Substitutions in a nanobody against the small subunit of nitrite reductase

The target is the nitrite reductase (NAD(P)H) small subunit from Micrococcales: MSATWIPVCTMADLEVERGRAALIEGEQLALFLLSDGSVRAVSNLDPYSGAHVLSRGIVGSRTLVDGTEAPTISSPLHKQAWDLRTGVVLETQGKDDRSIPVFPVGVDGDRILIRWKETS

The starting binder is a nanobody of 122 residues: QVQLVETGGGLVQPGGSLRLSCTASGFTFKYSVMYWVRQAPGKGLEWLSGIGVYYASKSYARSVKGRFTISRDNAKNTLYLQMNSLQPDDTAVYFCVKISYDTSTDTLKYYWGQGTQVTVSS

Structure prediction before any mutation:
């Protein structure tokens, strides 16, 4: 079982706190450049609506009960929100839990790479 | 009702291997981030590994990286931990954990199985 790093864009393609959609082997991902300079990658699929819209959502933060700050992405459709580090849903708007896939991100020079097909 | 049932623990000699299983019910397993956590006698809880949704990003504590492998089978609602090169200090109760957000308290809630005992001794 091998993990494959796939280049998807460059750092110049990203704007701070604006999402960007990327397509890898038929799957849409959402990429986010955060204000601390890190890049996060999640599925672009909002699991509540079935629409590929998370790249158009609002980047924010939430202070967790242990005092740490989690970077978040909120769906533009129904305001569910997820921790961009783990994919854990942090706001369900009264629905069941539906966390989202998160993909490891590497940076090589100015290239953004995604670790694809982790063991499935 | 969230239910998590761990199996596969037991007595094993140093250097041996065990595979733990956790069968989940009462929630949509494929949408859930899952962890393995252990508690050794007289010690606190130690997070070991986590696995993400569907495309399955994995993370490991330094103490187990390279020896333990987390995996999931969404068709069987089952989480796994393959443990190799076991040492006496891996002796613990091992727990399967589901992470959830509780909107009523605005906090992360952790659902735990009953745990399975792993004992590594000669």
């Amino acid at each position: 079982m091998s993990a494959t790093w796939i280049p998807v864009c460059t750092m110049a393609d990203l704007e701070v706190e604006r999402g960007r959609a990327a397509l890898i082997e038929g799957e849409q991902l959402a990429l986010f450049l955060l204000s601390d300079g890190s890049v996060r990658a999640v599925s672009n699929l909002d699991p509540y609506s079935g629409a590929h819209v998370l790249s158009r959502g609002i980047v924010g933060s939430r202070t967790l009960v242990d005092g740490t700050e989690a970077p978040t992405i909120s769906s533009p459709l129904h305001k569910q929100a997820w921790d961009l580090r783990t994919g854990v849903v942090l706001e369900t708007q009264g629905k069941d839990d539906r966390s989202i896939p998160v993909f490891p991100v590497g940076v090589d020079g100015d290239r953004i790479l995604i670790r694809w097909k982790e063991t499935s | 009702q969230v239910q998590l049932v761990e199996t596969g623990g037991g007595l094993v000699q140093p250097g041996g291997s065990l595979r733990l299983s956790c069968t989940a019910s009462g929630f949509t397993f494929k949408y859930s981030v899952m962890y393995w956590v252990r508690q050794a006698p007289g010690k606190g809880l130690e997070w070991l590994s986590g696995i993400g949704v569907y495309y399955a990003s994995k993370s490991y504590a330094r103490s187990v990286k390279g020896r333990f492998t987390i995996s999931r089978d969404n068709a069987k609602n089952t989480l796994y931990l393959q443990m190799n090169s076991l040492q006496p200090d891996d002796t613990a109760v091992y727990f399967c954990v589901k992470i959830s957000y509780d909107t009523s308290t605005d906090t992360l809630k952790y659902y735990w199985g009953q745990g399975t005992q792993v004992t590594v001794s000669s």

The site on the target spans strands and loops, taking in P47, R62 to V65, much of D83 to E91, D96 to P104, and R115 to E118. Both chains are numbered sequentially, without an antibody numbering scheme. Nothing here has been measured: the structures and all effects on binding are computed. Each round makes substitutions in the parent, meaning the best design so far.

Round 1 makes L108W in CDR3, and the complex is predicted to be far more stable. The starting design has no reliably modelled position on the target, whereas the variant does, with W108 resting against target L64 and V88. The broad indole ring probably covers these nonpolar side chains better than leucine can. W108 is carried forward.

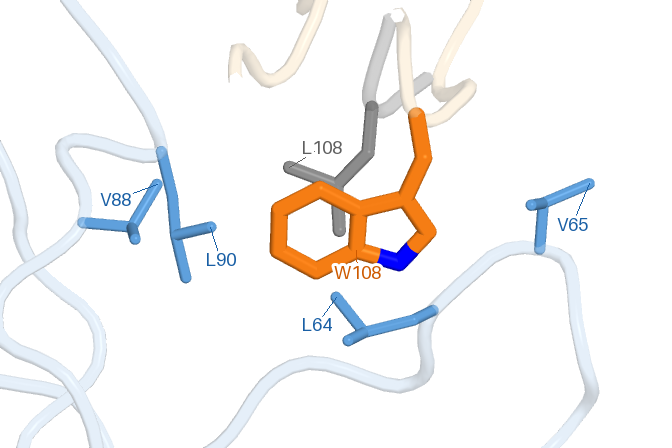
L108W beside target L64, V65, V88 and L90, with the old side chain gray, the new one orange and target residues blue. In every panel, a dashed line is a polar contact in that particular model; the description keeps to bonds found in a majority of the models.

Under T103K, in round 2, the interface is expected to become stronger. In CDR3, T103 lies against target L90 and E91. Lysine gives up L90 but stays against E91 and forms a salt bridge with it, a likely source of the gain. Nearby, binder Y101, T107 and W108 pick up target R62, V65 and L90 respectively, while binder A56 leaves target V102. K103 joins the parent.

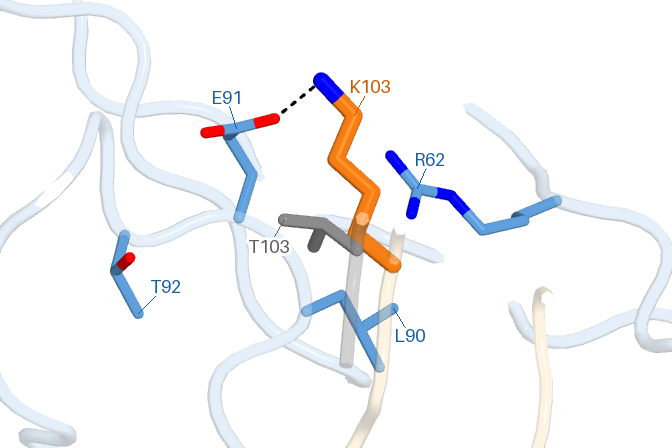
T103K with target R62, L90, E91 and T92.

With Y31N, V53Q and K103D in round 3, predicted binding suffers badly. In the parent, Y31 of CDR1 lies against target P47 and R98, and V53 of CDR2 against target S99, I100 and P101. The variant cannot be placed with confidence. It puts polar amides at both positions and an acid where the parent pairs with target E91, and any of these changes could be responsible. The parent stands.

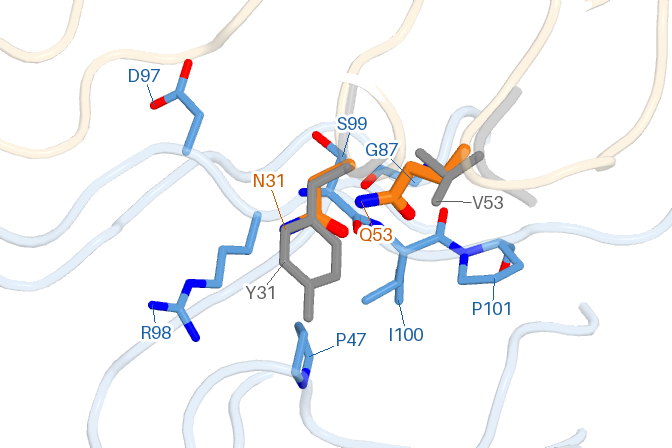
V53Q and Y31N laid onto the parent's pose, near target P47 and D97 to P101.

The round 4 binder, with T28N, V53I and K103L, is predicted to be a much weaker hit than the parent. No dependable complex emerges. Binder T28 only grazes target D96, isoleucine adds bulk where V53 already meets the target, and leucine cannot keep the salt bridge to target E91. The three effects cannot be separated, and none of the substitutions is kept.

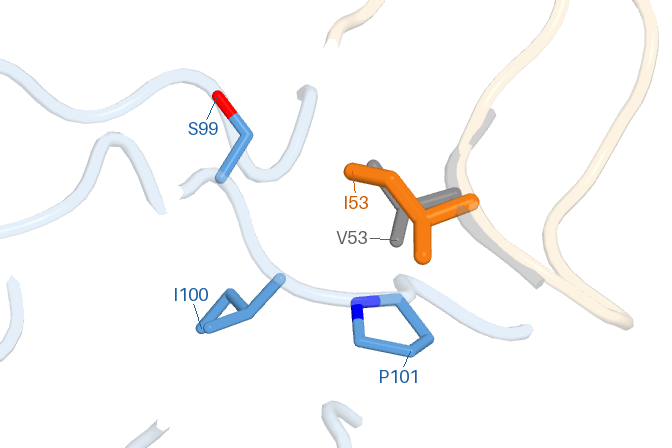
V53I with target S99, I100 and P101.

For the Y31F, Y55R and Y101Q variant of round 5, computed affinity falls steeply, and no binding position is clear. Y31F removes only a hydroxyl, and Y55 makes just a glancing contact with target K117. Y101, however, lies across target R62, L64 and L90, so losing its ring is a plausible cause, though it is not tested alone. The parent is unchanged.

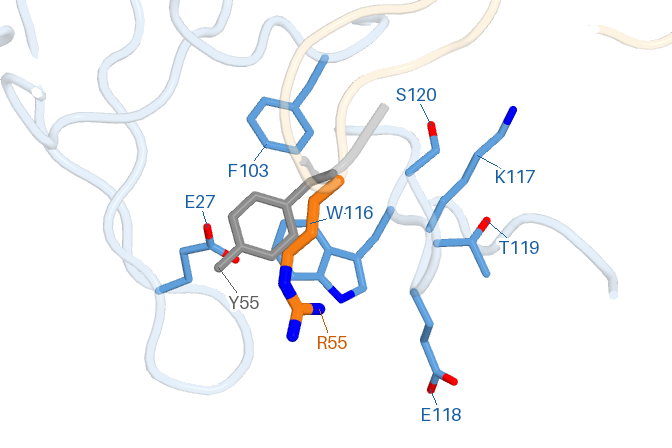
Y55R with target E27, F103 and W116 to S120.

According to the structural model, V53K alone greatly decreases binding in round 6. Valine sits against target S99, I100 and P101, while the lysine variant finds no convincing fit. A long, charged side chain appears ill suited to this largely nonpolar stretch, and V53 stays.

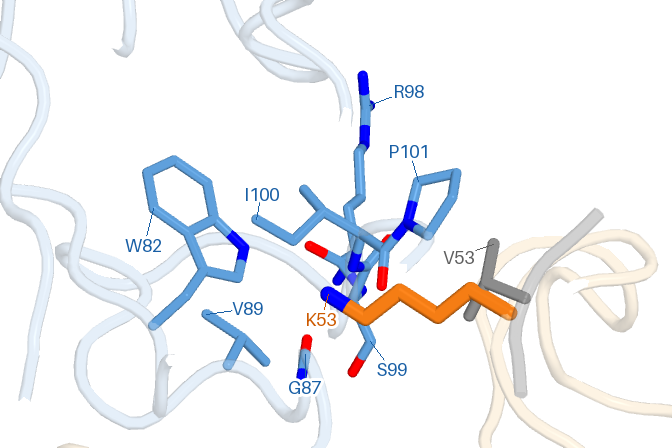
V53K laid onto the parent's pose, near target W82, V89 and R98 to P101.

If the binder acquires I99V and T107G, as it does in round 7, the complex is predicted to be more stable. Binder position 99 brushes target V88 both before and after, and position 107 goes from lying against target V65 to scarcely reaching it. These contacts do not explain the gain, although glycine may let CDR3 bend more comfortably. Both substitutions pass into the parent.

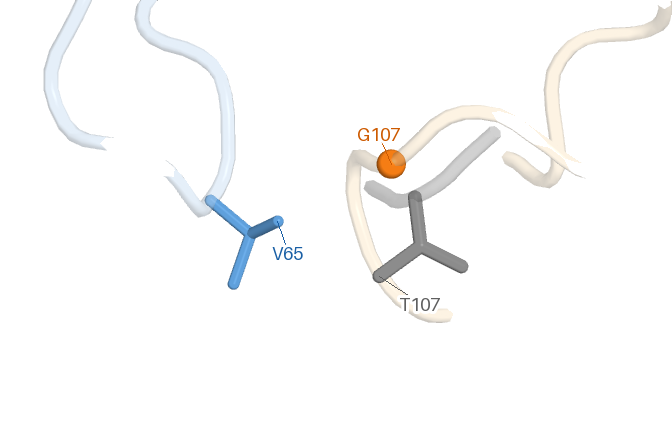
T107G beside target V65.

Under S57K, Y101R and T105I, in round 8, the modelled interface becomes much weaker and the binder's placement uncertain. In the parent, S57 only skims target V102 and P104, as T105 does target V65. Y101 has more to lose, and arginine would replace its ring with a positive charge near target R62. Repulsion is a reasonable guess, but the other substitutions may contribute. All three are dropped.

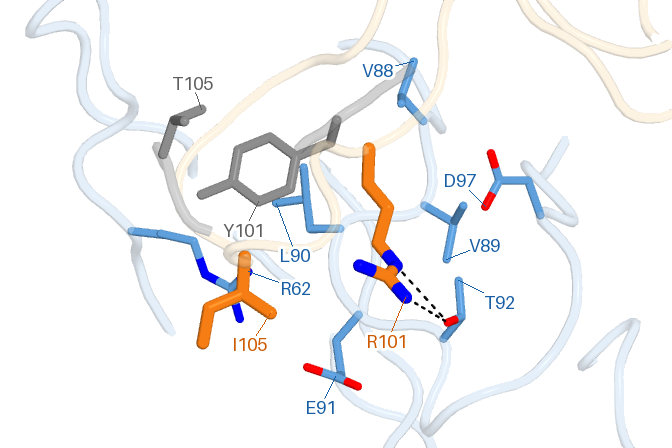
Y101R and T105I with target R62, V88 to T92 and D97.

With V53R in round 9, predicted binding suffers severely. The valine's contacts with target S99 to P101 give way to a complex that cannot be reliably modelled. Arginine thus behaves like lysine, which suggests that length, charge or both are unwelcome here. The parent keeps valine.

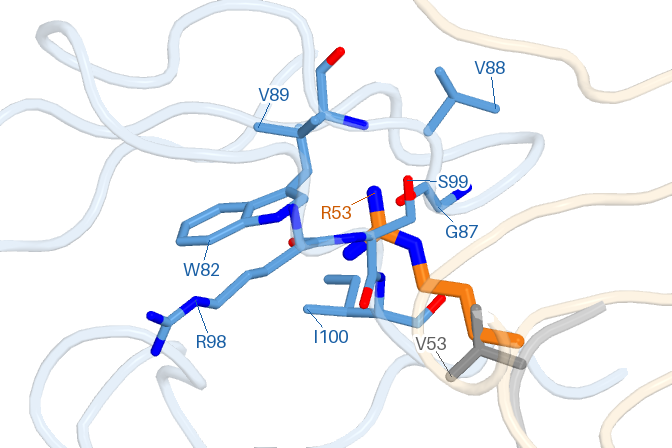
V53R laid onto the parent's pose, near target W82, G87 to V89 and R98 to I100.

The round 10 binder, with V53H, is predicted to be a far weaker hit than the parent. Histidine still lies against target S99, I100 and P101. Elsewhere, binder Y31 gains a hydrogen bond to target S99 and W108 reaches target D83, while K58 no longer rests against target E118. These shifts hardly account for so large a loss, but the bigger, more polar ring may fit the valine's place poorly. The variant is set aside.

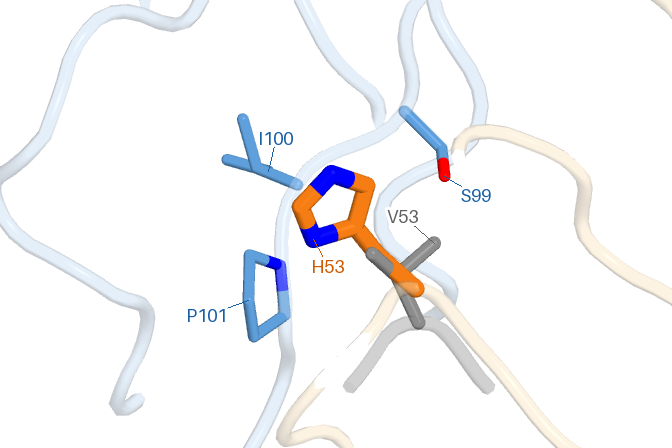
V53H with target S99, I100 and P101.

For the S100E and D106E variant of round 11, expected affinity falls sharply. Binder S100 forms a hydrogen bond with target D97, and glutamate replaces that bond with a close approach between negative charges. Position 106 keeps its main-chain hydrogen bond to target V65. Repulsion at position 100 is therefore the likelier cause, though the pair is only tested together. Neither is retained.

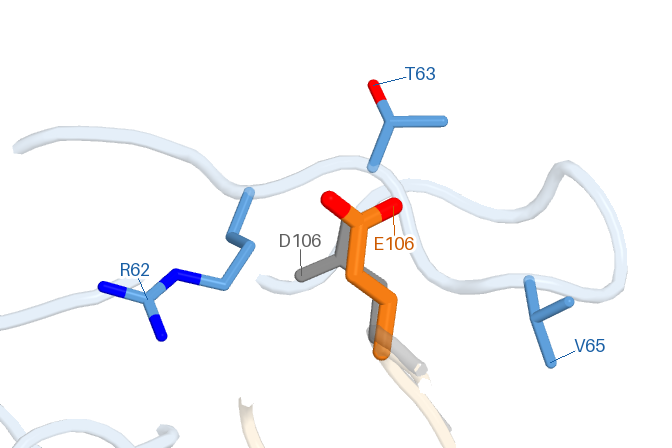
D106E with target R62, T63 and V65.

In the model, Y31R, Y55F and A56Y together greatly decrease binding in round 12, leaving no trustworthy arrangement of the two chains. Y31R brings a positive charge toward target R98. In the current parent, Y55 lies against target E27, F103 and K117 and forms a hydrogen bond to E27, which the phenylalanine side chain cannot make. A56Y adds bulk near target E118. The loss cannot be assigned to any one of them, and the parent remains.

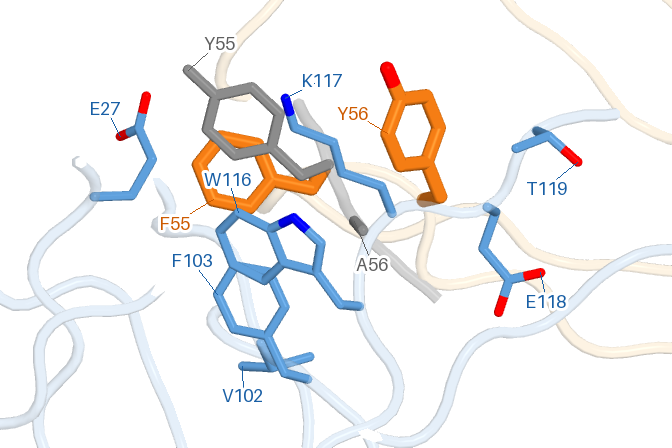
Y55F and A56Y laid onto the parent's pose, near target E27, V102, F103, K117 and E118.

Given Y55P, D106G and Y110F in round 13, the complex is expected to be more stable. Proline surrenders the tyrosine's contacts and only grazes target E118, against which binder A56 now settles. G106 preserves the main-chain bond to target V65, position 110 has no lasting contact either way, and Y101 loses target L64. The contacts offer no clear reason for the gain, but they show that the bond to target E27 can be spared. This variant becomes the parent.

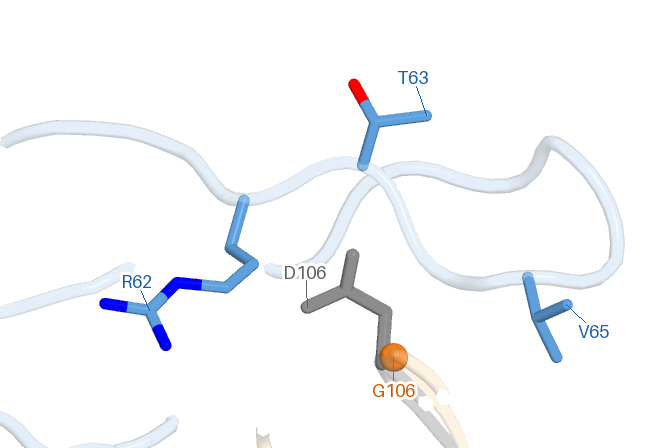
D106G with target R62, T63 and V65.

Under Y31F, Y101R and G106A, in round 14, the predicted interface becomes far weaker, with no well-defined complex. Phenylalanine keeps a ring for target P47 and R98, and alanine could in principle keep the main-chain bond to target V65. Suspicion again falls on Y101R, which removes the ring lying against target R62 and L90, although Y31F has also appeared in an earlier losing variant. None is carried forward.

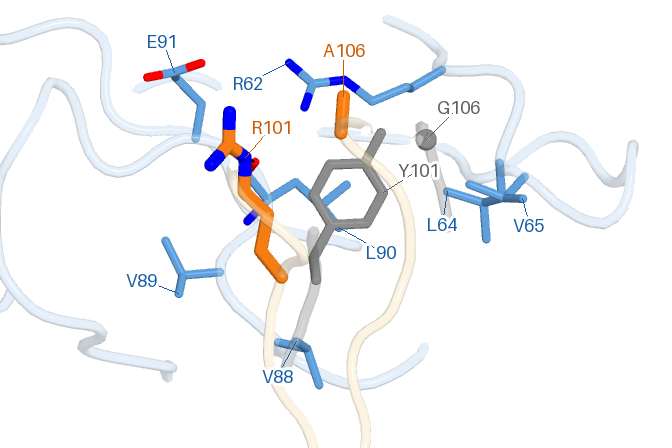
Y101R and G106A with target R62, L64, V65 and V88 to E91.

With P55Y, S57N and G106K in round 15, predicted binding improves. The restored Y55 lies against target K117 and forms a hydrogen bond to the backbone of target E118. N57 rests on target P104, where serine had only brushed V102, and K106 maintains the main-chain bond to target V65. Binder Y54 also gains target V102, and Y101 recovers target L64. Fuller contact along CDR2 may explain the result, but the credit belongs to the set, and all three enter the parent.

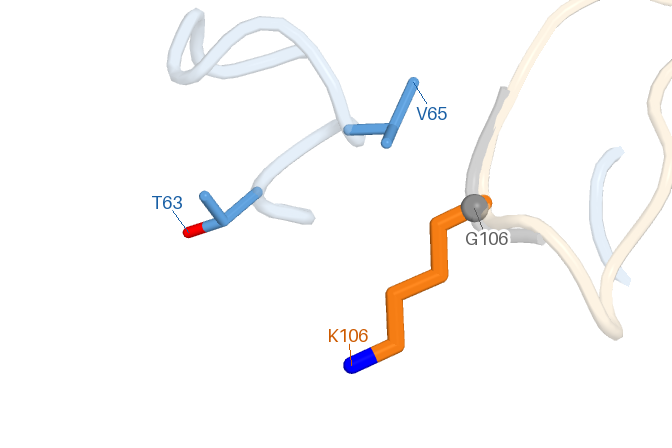
G106K with target T63 and V65.

The round 16 binder, with A56N and Y101W, is computed to be a much weaker hit than the parent. Tryptophan keeps target L64 and L90 but loses R62, and N56 barely reaches target E118. Binder Y54 meanwhile loses target V102, P104 and its hydrogen bond to the backbone of K117. Either larger side chain could be shifting the binder, so the parent keeps A56 and Y101.

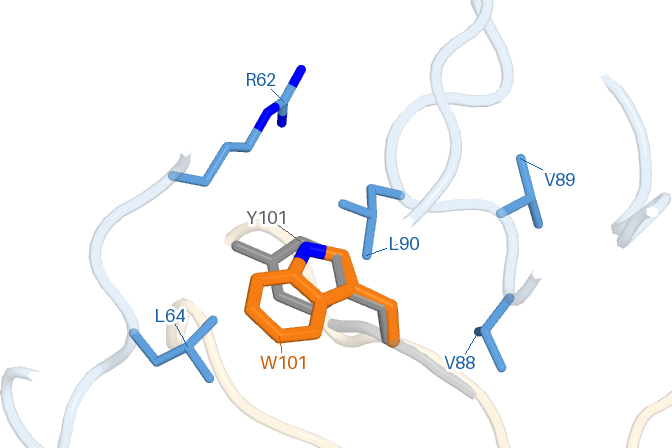
Y101W with target R62, L64, V88, V89 and L90.

For the V53S variant of round 17, predicted affinity falls, though less steeply than with lysine, arginine or histidine. Serine stays against target S99, I100 and P101 and adds a hydrogen bond to the S99 backbone, while binder K106 gains contact with target V65. However, Y54 loses target V102, F103 and P104. A small residue seems easier to accommodate than a large one, but valine may better position the neighbouring ring. V53 is kept.

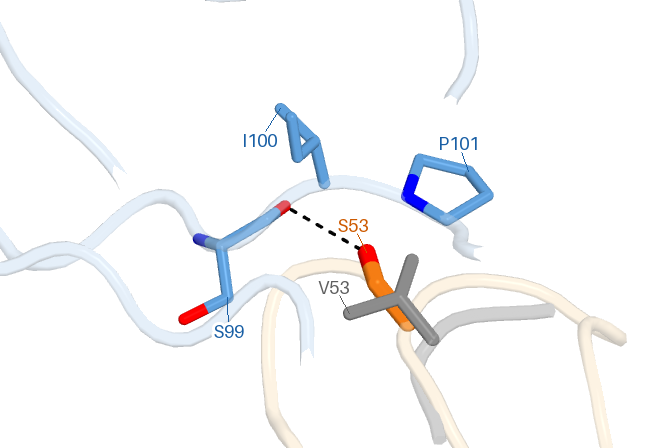
V53S with target S99, I100 and P101.

According to the model, V33P and A56S greatly decrease binding in round 18. V33 of CDR1 rests against target V88, whereas proline only skims V88 and S99. S56 makes light contacts with target P101, V102 and E118. Binder T28 gains a hydrogen bond to target D96, but Y54 again loses target V102, F103 and P104. Either substitution might displace the loops, and the parent is retained.

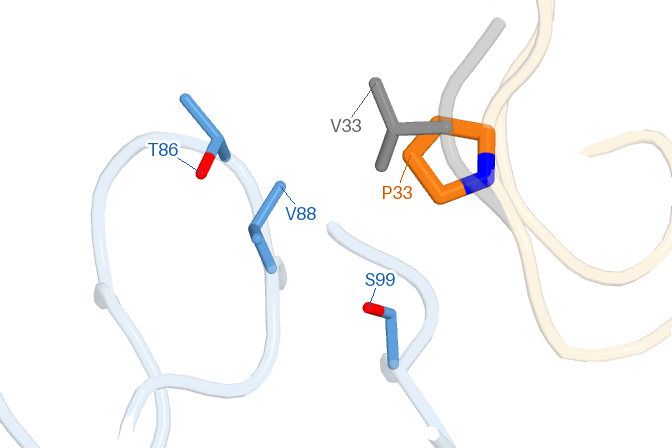
V33P with target T86, V88 and S99.

The best design overall comes from round 15. It differs from the start by S57N, I99V, T103K, D106K, T107G, L108W and Y110F, and is predicted to bind far better, through a confidently modelled interface. Its sequence is: QVQLVETGGGLVQPGGSLRLSCTASGFTFKYSVMYWVRQAPGKGLEWLSGIGVYYANKSYARSVKGRFTISRDNAKNTLYLQMNSLQPDDTAVYFCVKVSYDKSTKGWKFYWGQGTQVTVSS

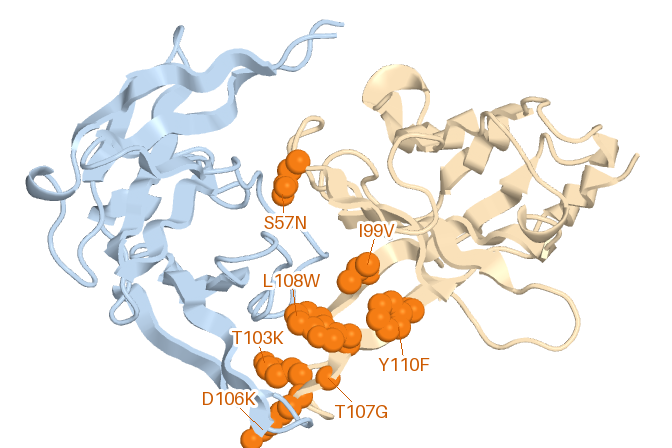
The whole final complex, with the target pale blue, the binder pale orange and side chains that differ from the start as orange spheres.

The predictions favor a binder whose CDR3 covers the target's nonpolar L64, V88 and L90 with aromatic rings and pairs with the acids nearby. Tryptophan at 108 and lysine at 103, facing target E91, each have the support of a single substitution. Tyrosine appears preferred at 101, though it is only ever replaced alongside other residues. Binder K98 and S100 meet target D97 with a salt bridge and a hydrogen bond. Position 106 holds target V65 through its main chain and accepts aspartate, glycine or lysine.

Outside CDR3, the predictions favor a compact, nonpolar valine at 53 against target S99 to P101, with Y54 spread over target P101 to P104. Binder Y55, N57 and K58 extend this surface to target K117, P104 and E118 respectively, while Y31 covers target P47 and R98 and V33 meets target V88. The clearest thing to avoid is a large, charged or polar side chain at binder position 53. On the weaker evidence of combined substitutions, the predictions also disfavor acids at 100 or 103, replacing Y31 or Y101, proline at 33, and anything larger than alanine at 56.